Student: What chemical problem does this site on YaaA, an S4 domain protein from the Terrabacteria group, pose for an antibody?

Tutor: It mixes acidic and basic side chains with aromatic rings and exposed backbone. A binder has to cover the nonpolar parts while giving the polar groups partners to replace the water they lose. All the structures and binding outcomes we discuss are computational predictions, not assay results.

Student: Here are the sequences, each numbered sequentially along its own chain.

Target: MKEVRISTEYITLGQFLKLAYIVDTGGQAKAFLADRSVYVNGEPENKRGKKLYKNDIIAVEGCGKFKITGN

Starting antibody Fv: VH: QVQLVQSGAEVKKPGSSVKVSCKASGYTFTSRTISWVRQAPGQGLEYLGIIYTKSGRANYNEKFKGRVTITADKSTSTAYMELSSLRSEDTAVYYCARELLDSANEEDRILVWGQGTMVTVSS VL: DVVMTQSPLSLPVTLGQPASISCRSSQSVERGNIHTYLYWFQQRPGQSPRRLIYEGSERDSGVPDRFSGSGSGTDFTLKISRVEAEDVGVYYCMQSLHFPRTFGQGTKLEIK

Structure prediction before any mutation:
């Protein structure tokens, strides 16, 4: 399981997809969520604005699982 | 429990079309993309394209120059691949395959292939 | 299209001995420092392909630990530490970073 470190209270799902190198732009994040399945803590999610916090687990179709971590 | 069951073998004449079905069961059909791959006898694997079952959008390998059409019917949990203007070089086994999603469910961690559909193009 | 080149194309191996298959891509199949869009498939005679390795090195569910993947960038290797009779078949690498997905030519593994 890969880790994505954040220095802020949260990041959005759209920011996560860019930070995790799944997409390059916000427009690509929107298209990705329209086409592919993403789960946050086991629940389906399709909104770029969904807030992700430390210890959240994100599962991404074709890319595996990620844990949000902090410093 | 997760299965992809494809339609039966077909024998076709050059210039005709074939439509292969791929019925999914054991999971939520719209939760995973489906890819199509073929294998000519004694040859390697060749990618045809993908259907994003969530949106209904498809993307195709340009090698097939618009001869391939991939669709999905959410109501029957079935994906289709249609290849037109058939040539003898299109003789192959055609496979559908479901994409992996790494989740707590171990079956989601396995890429699932259909059993294959032999399409023979002969004059 | 990204060209995937496997070596060797034919691999006779004595039972119980190691085997190694190379796969080289014409472009990097990695994105950032955390994603490797490189897969290994096994196709036993008369069967559909089966995925063995994803992310360049991660074993799929139910794949024996004698199979291991390694490499980075454009250069990848599948290893079998001790070949068993059931390992006979054709092995393919595939990349999925660049559309369309493309496969290597295949490596036929046989027991000699």
């Amino acid at each position: 399981m890969k880790e994505v470190r954040i220095s802020t209270e949260y990041i959005t799902l759209g920011q996560f997809l860019k930070l995790a190198y799944i997409v390059d732009t916000g427009g690509q994040a929107k298209a990705f969520l329209a086409d592919r399945s993403v789960y946050v803590n086991g629940e389906p999610e399709n909104k770029r604005g969904k807030k992700l916090y430390k210890n959240d687990i994100i599962a991404v179709e074709g890319c595996g699982k990620f844990k949000i971590t902090g410093n | 429990q997760v299965q992809l069951v494809q339609s039966g073998a077909e024998v076709k004449k050059p210039g005709s079309s074939v439509k292969v079905s791929c019925k999914a069961s054991g999971y939520t059909f719209t939760s995973r993309t489906i890819s199509w791959v073929r294998q000519a006898p004694g040859q390697g694997l060749e990618y045809l394209g993908i259907i994003y079952t969530k949106s209904g959008r498809a993307n195709y390998n340009e090698k097939f120059k618009g001869r391939v059409t991939i669709t999905a019917d959410k109501s029957t949990s079935t994906a289709y691949m249609e290849l037109s203007s058939l040539r003898s070089e299109d003789t192959a086994v055609y496979y559908c395959a479901r994409e992996l999603l790494d989740s707590a469910n171990e079956e989601d961690r396995i890429l699932v292939w259909g059993q294959g559909t032999m399409v023979t193009v002969s004059s | 299209d990204v060209v995937m080149t496997q070596s060797p194309l034919s691999l006779p191996v004595t039972l119980g001995q190691p085997a190694s298959i190379s796969c080289r891509s014409s472009q990097s199949v990695e994105r950032g420092n955390i994603h490797t869009y490189l897969y290994w498939f096994q196709q036993r005679p008369g069967q559909s392909p089966r995925r063995l390795i994803y992310e360049g090195s991660e074993r799929d569910s139910g794949v024996p630990d004698r199979f291991s993947g390694s490499g980075s960038g454009t250069d990848f290797t599948l290893k079998i530490s001790r070949v068993e009779a059931e390992d006979v078949g054709v092995y393919y690498c595939m990349q999925s970073l660049h559309f369309p997905r493309t496969f290597g030519q295949g490596t036929k593994l046989e027991i000699k």

How does the Fv sit on the target?

Tutor: In VH, CDR-H2 lies against target D35 and R36, while CDR-H1 and CDR-H3 meet at target E61. In VL, CDR-L1 covers the area around target Y21. This design is our first running best.

Student: What does VH Y52E+D102L do?

Tutor: Predicted affinity is far lower. VH Y52 originally rests against target D35 and R36, and VH D102 against target G64 and K65. The mutant has no reliable pose. An acid beside target D35 could be repelled, but either change may be responsible.

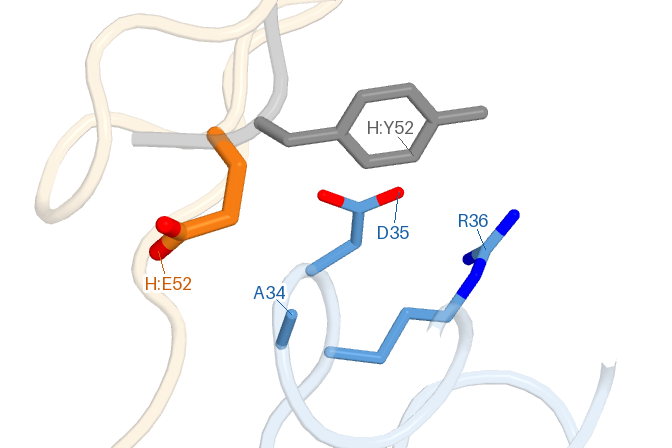
VH Y52E is overlaid on the earlier pose, with the old side chain gray, the new one orange, and target A34, D35 and R36 blue. The close-ups each come from a single predicted structure, whose polar contacts are dashed; only those that persist from model to model count as bonds in the text.

Student: And VH S31N+Y52A?

Tutor: That is computed to be strongly unfavorable. In the running best, the VH S31 backbone hydrogen-bonds to target S37, but this mutant cannot be placed with confidence. Alanine removes the ring that covers target D35 and R36, a plausible cost that this pair doesn't isolate.

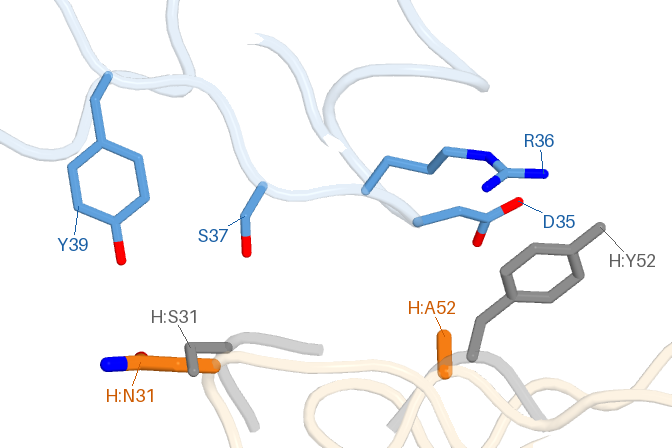
VH S31N+Y52A is overlaid on the earlier pose beside target D35, R36, S37 and Y39.

Student: What about VH L100K, in CDR-H3?

Tutor: Predicted affinity is essentially unchanged. Both residues hydrogen-bond to target G62, backbone to backbone, which probably explains why such different side chains serve equally. The running best keeps leucine.

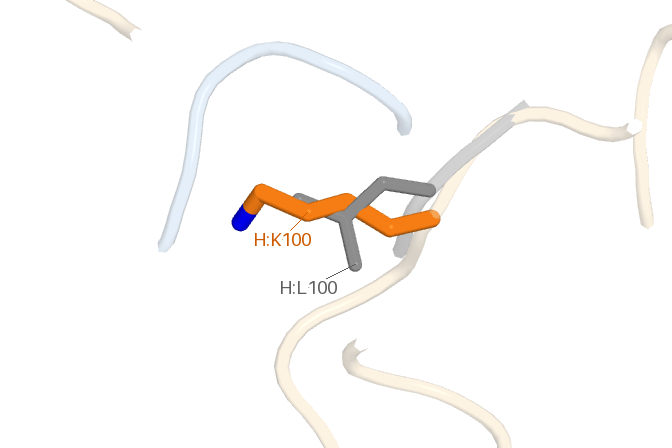
VH L100K is shown with no target residue close enough to draw.

Student: How does VH K54N + VL H35N fare?

Tutor: It is expected to reduce affinity. VH K54 hydrogen-bonds to the backbone of target L33 and R36 and leans on D35; in the mutant the pose shifts, and VH N54 bonds to the backbone of target P44. VL N35 keeps histidine's bond to the target A20 backbone and adds one to Y21, but loses target K2 and F66. VH T33 also trades its bonds to target E61 for S37 and Y39.

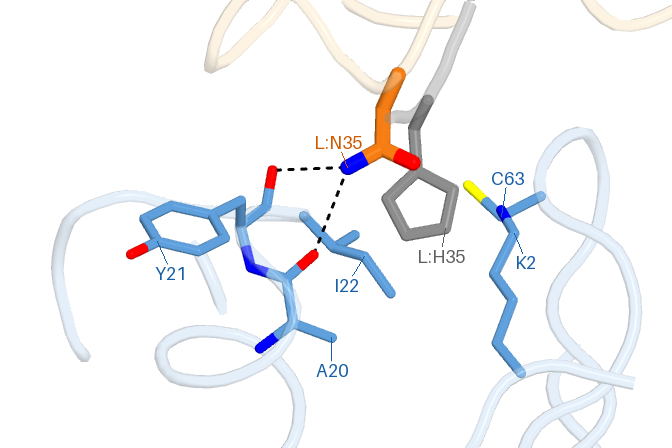
VL H35N is shown near target K2, A20, Y21, I22 and C63, with the old binder laid onto the new pose.

Student: And VH K54N alone?

Tutor: Predicted affinity is much lower, and no dependable pose emerges. Lysine's long, positive side chain seems suited to reaching backbone carbonyls beside the acidic target D35. The contacts don't explain why adding VL H35N softens the loss.

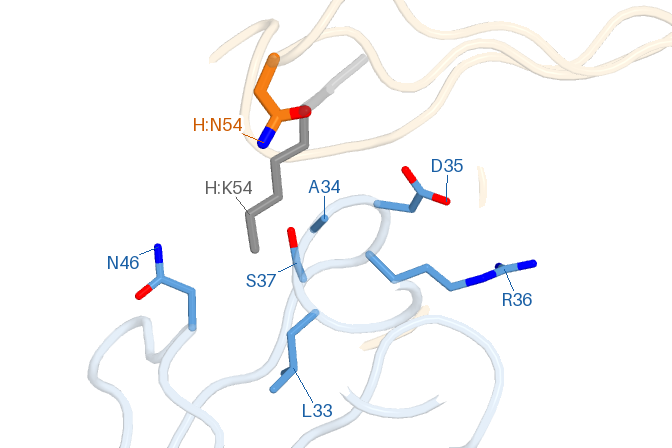
VH K54N is overlaid on the earlier pose near target L33, D35, R36 and N46.

Student: What happens with VH T33S+L101I?

Tutor: The pair is computed to be favorable and becomes the running best. VH S33 keeps threonine's hydrogen bonds to target E61 with less packing. VH I101 retains leucine's contacts with target Y39, A59, V60 and E61 and adds S37, while VH K54 gains a bond to target N46. The fit may be better, though neither change can be credited alone.

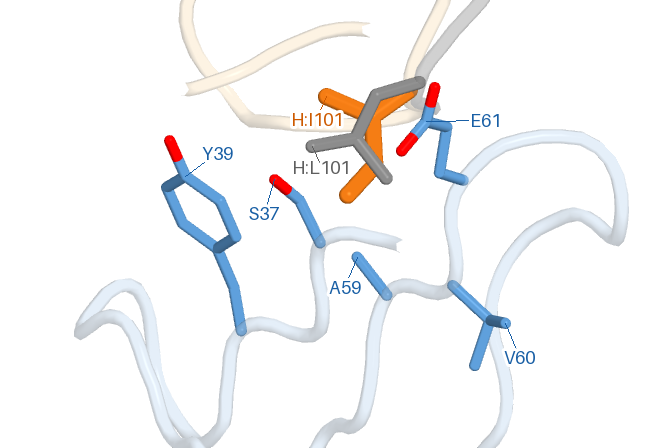
VH L101I is shown with target S37, Y39, A59, V60 and E61.

Student: What of VH K54M + VL G32F?

Tutor: This is expected to reduce affinity sharply, and its pose is uncertain. Methionine has roughly lysine's reach but cannot donate its hydrogen bonds. VL G32 only grazes target Y21, and a bulky ring there might also disturb the loop.

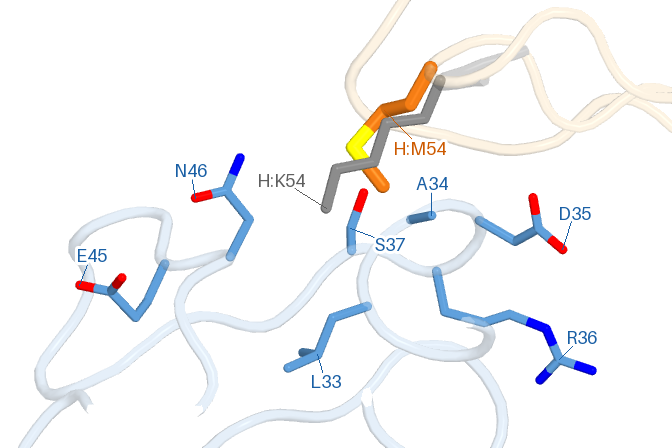
VH K54M is shown near target L33, D35, R36 and N46.

Student: And VH S103L?

Tutor: Predicted affinity is higher, so leucine joins the running best. Serine has no lasting target contact at this CDR-H3 position, whereas leucine lies against target Y39. Covering that ring with a nonpolar side chain likely supplies the gain, even though VH I101 loses touch with target S37 and V60.

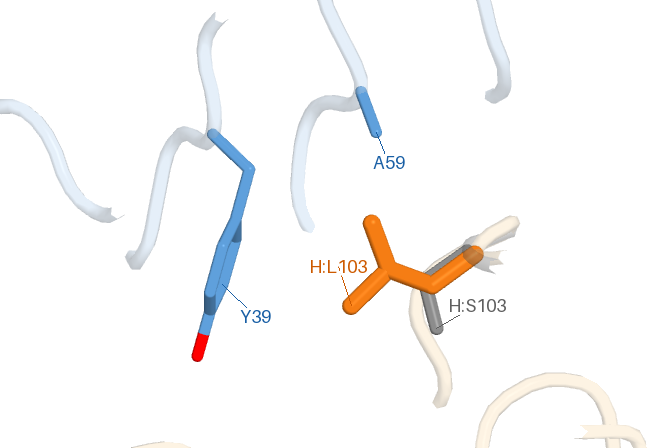
VH S103L is shown with target Y39 and A59.

Student: How about VH K54E + VL Y39H?

Tutor: It is computed to be highly unfavorable, with no trustworthy pose. Glutamate would bring negative charge to the target carbonyls and D35, where lysine offers a positive donor. VL Y39 only brushes target G62, but replacing it could also contribute.

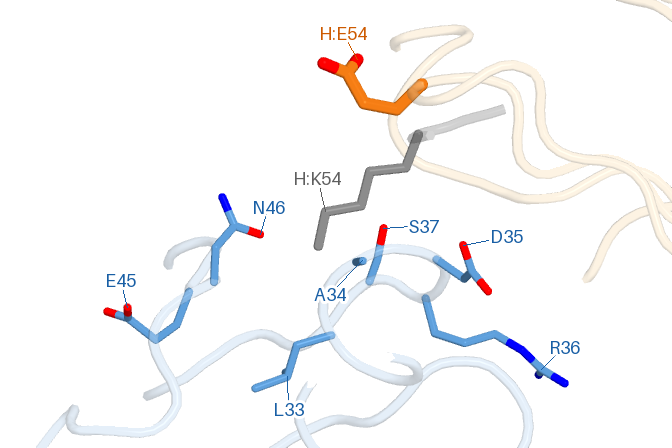
VH K54E is overlaid on the earlier pose near target L33, D35, R36 and E45.

Student: What does VH L103M give?

Tutor: Lower predicted affinity. Methionine still meets target Y39 and also reaches G42. Across the interface, VL I34 gains a backbone bond to target K2, while VL R31 loses contact with target I22 and V23. These contacts give no clear cause, but touching target Y39 is apparently not enough.

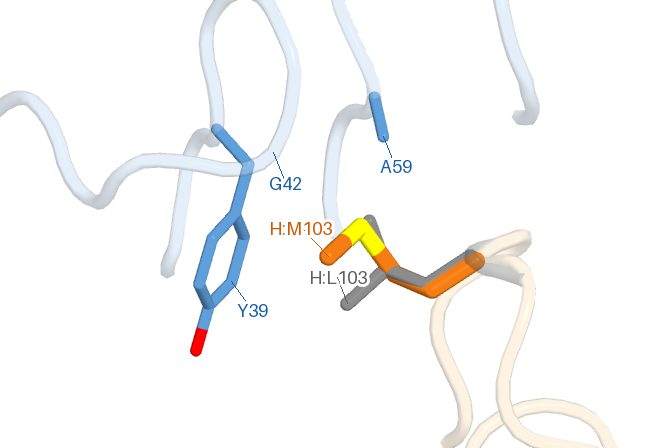
VH L103M is shown with target Y39, G42 and A59.

Student: And VH L100P + VL N33G?

Tutor: Together they are expected to enhance affinity, and both enter the running best. Proline gives up the backbone bond to target G62 and only skims E61 and G62. VL position 33 has no steady target contact before or after. Contacts don't account for the gain; since proline restricts a backbone and glycine frees it, loop shape may.

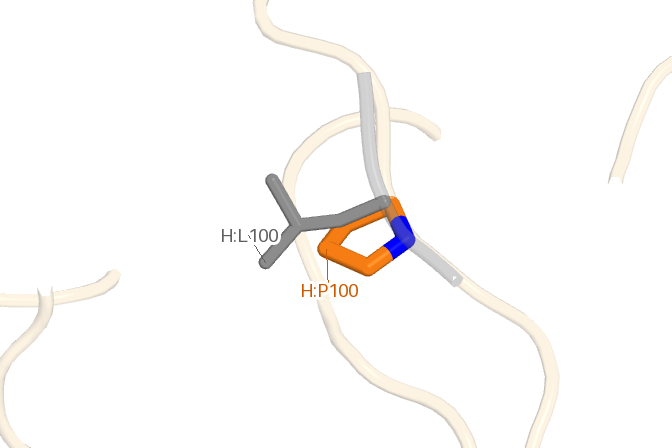
VH L100P is shown with no target residue near enough to draw.

Student: What about VL R31Y+H35M?

Tutor: That mutant is computed to be unfavorable. VL Y31 stays against target Y21, but replaces arginine's salt bridge to target D24 with a hydrogen bond and drops its bonds to the target backbone. VL M35 packs among target K2, Y21, C63 and F66 without histidine's hydrogen bonds to K2 and A20. Packing seems not to repay the lost polar contacts.

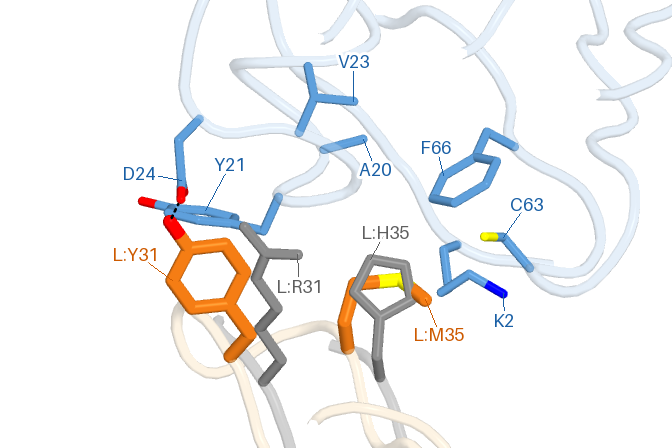
VL R31Y+H35M is shown with target K2, A20, Y21, D24, C63 and F66.

Student: And VH L103N+N105P?

Tutor: Predicted affinity is lower. VH position 103 leaves target Y39 for K65, which VH P105 just reaches where asparagine had no steady contact. VH D102 exchanges its salt bridge to target K65 for a backbone hydrogen bond. Losing either the ring contact or the charge pair could matter.

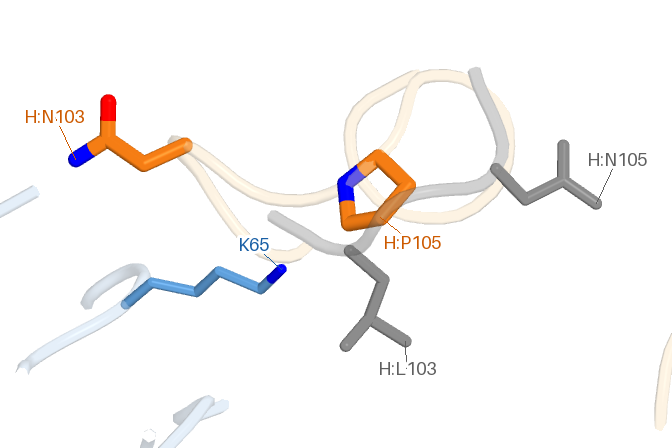
VH L103N+N105P is shown near target K65, with the old binder laid onto the new pose.

Student: How does VH K54N+S55R compare?

Tutor: It is expected to reduce affinity greatly. VH R55 turns serine's hydrogen bond to target D35 into a salt bridge, while VH N54 bonds to the target A34 backbone in place of lysine's links to L33, R36 and N46. A neighboring positive charge apparently cannot stand in for the lysine.

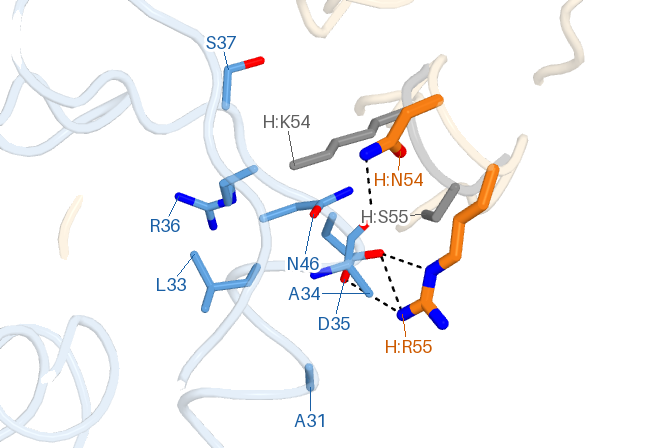
VH K54N+S55R is shown with target L33, A34, D35, R36 and N46.

Student: What about VH K54Q+L103S?

Tutor: Predicted affinity is far lower, and the pose is unresolved. Glutamine can donate hydrogen bonds but lacks lysine's charge, and serine undoes the favorable change beside target Y39. Both may contribute.

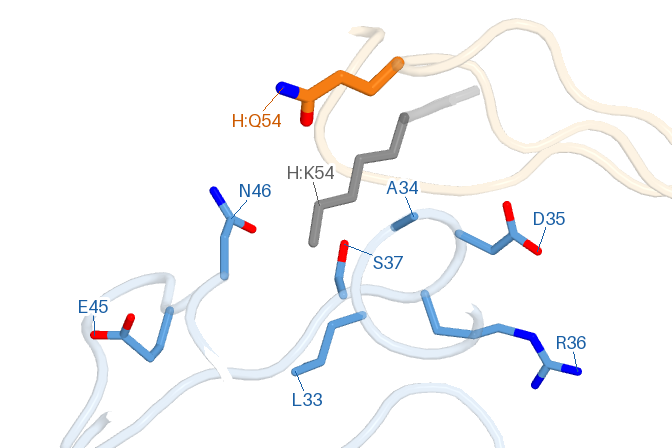
VH K54Q is overlaid on the earlier pose near target L33, D35, R36 and N46.

Student: And VH L103D + VL I34V?

Tutor: This is computed to be very unfavorable. VH D103 abandons target Y39 for glancing contact with M1 and K65, and VH D102 loses its salt bridge to target K65. VL V34 keeps isoleucine's contact with target Y21 but not A20. Both changes remove nonpolar packing, which may explain the loss.

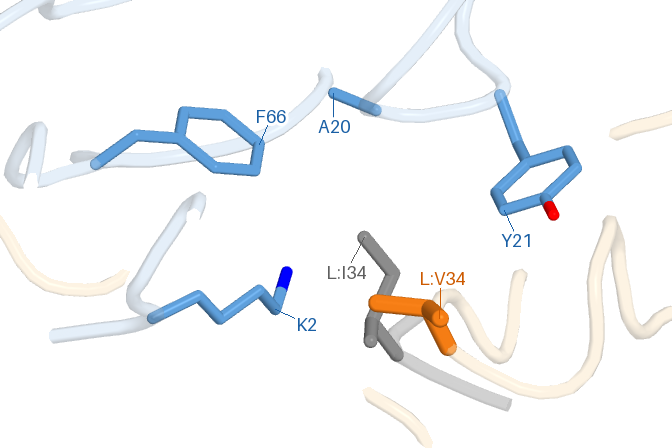
VL I34V is shown with target K2, A20, Y21 and F66.

Student: What does VH K54N+S55L do?

Tutor: It is expected to reduce affinity steeply, and no pose is convincing. Besides giving up the lysine that bonds to target L33, R36 and N46, the mutant lacks the serine hydroxyl that can partner target D35. VH K54N alone might suffice for the drop.

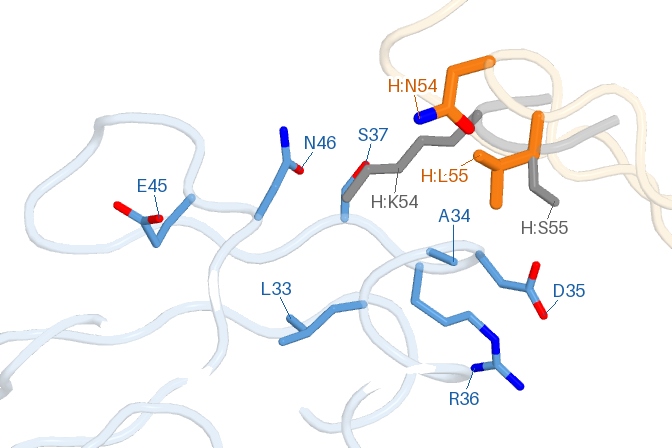
VH K54N+S55L is overlaid on the earlier pose near target L33, D35, R36 and N46.

Student: And VH Y52R?

Tutor: Predicted affinity is much lower. Like tyrosine, arginine lies along target D35 and R36, and it even forms a salt bridge with target E61. However, it puts positive charge close to target R36. That repulsion, the missing ring, or both probably outweigh the new bridge.

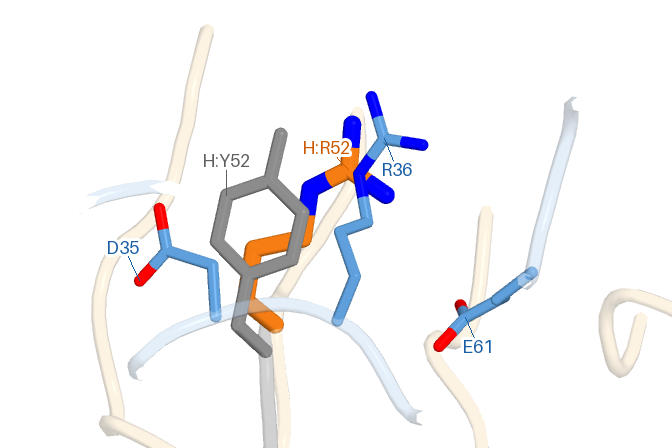
VH Y52R is shown with target D35, R36 and E61.

Student: Which design is best overall?

Tutor: The one carrying VH T33S+L100P+L101I+S103L and VL N33G. Its predicted affinity is far higher than the starting design's, and its interface is modelled with confidence.

Its sequence is: VH: QVQLVQSGAEVKKPGSSVKVSCKASGYTFTSRSISWVRQAPGQGLEYLGIIYTKSGRANYNEKFKGRVTITADKSTSTAYMELSSLRSEDTAVYYCAREPIDLANEEDRILVWGQGTMVTVSS VL: DVVMTQSPLSLPVTLGQPASISCRSSQSVERGGIHTYLYWFQQRPGQSPRRLIYEGSERDSGVPDRFSGSGSGTDFTLKISRVEAEDVGVYYCMQSLHFPRTFGQGTKLEIK

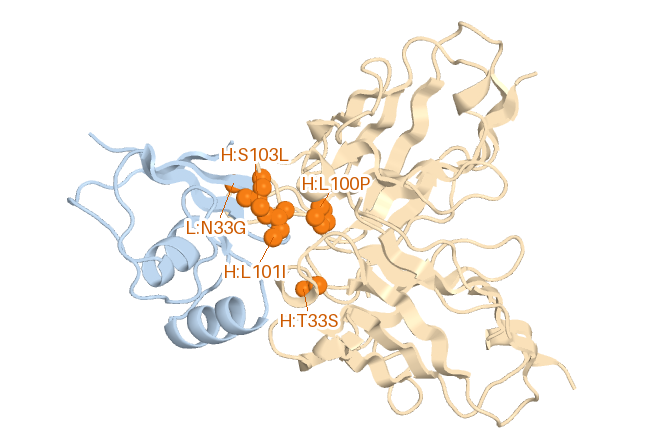
The whole final complex is shown with the target pale blue, the binder pale orange, and side chains that differ from the start as orange spheres.

Student: So what does this target want from a binder?

Tutor: Around target D35 and R36, the predictions favor tyrosine's ring at VH 52 and lysine's long, positive donor at VH 54, with VH S55 and R57 partnering the acid. Target Y39 suits branched nonpolar side chains, VH I101 and especially L103, while a small hydroxyl at VH 33 serves target E61.

Around target Y21, they favor VL R31 and H35, which combine packing with hydrogen bonds, beside nonpolar VL I34. Opposite charges pair VL R31 with target D24, VL E55 with target K2, and VH D102 with target K65, though none of these bridges is tested alone. VH P100 and VL G33 are favored as a pair.

The predictions argue against replacing VH Y52 or K54, putting methionine or a polar residue at VH 103, trading CDR-L1's hydrogen bonds for packing, or accepting a new salt bridge that brings positive charge close to target R36.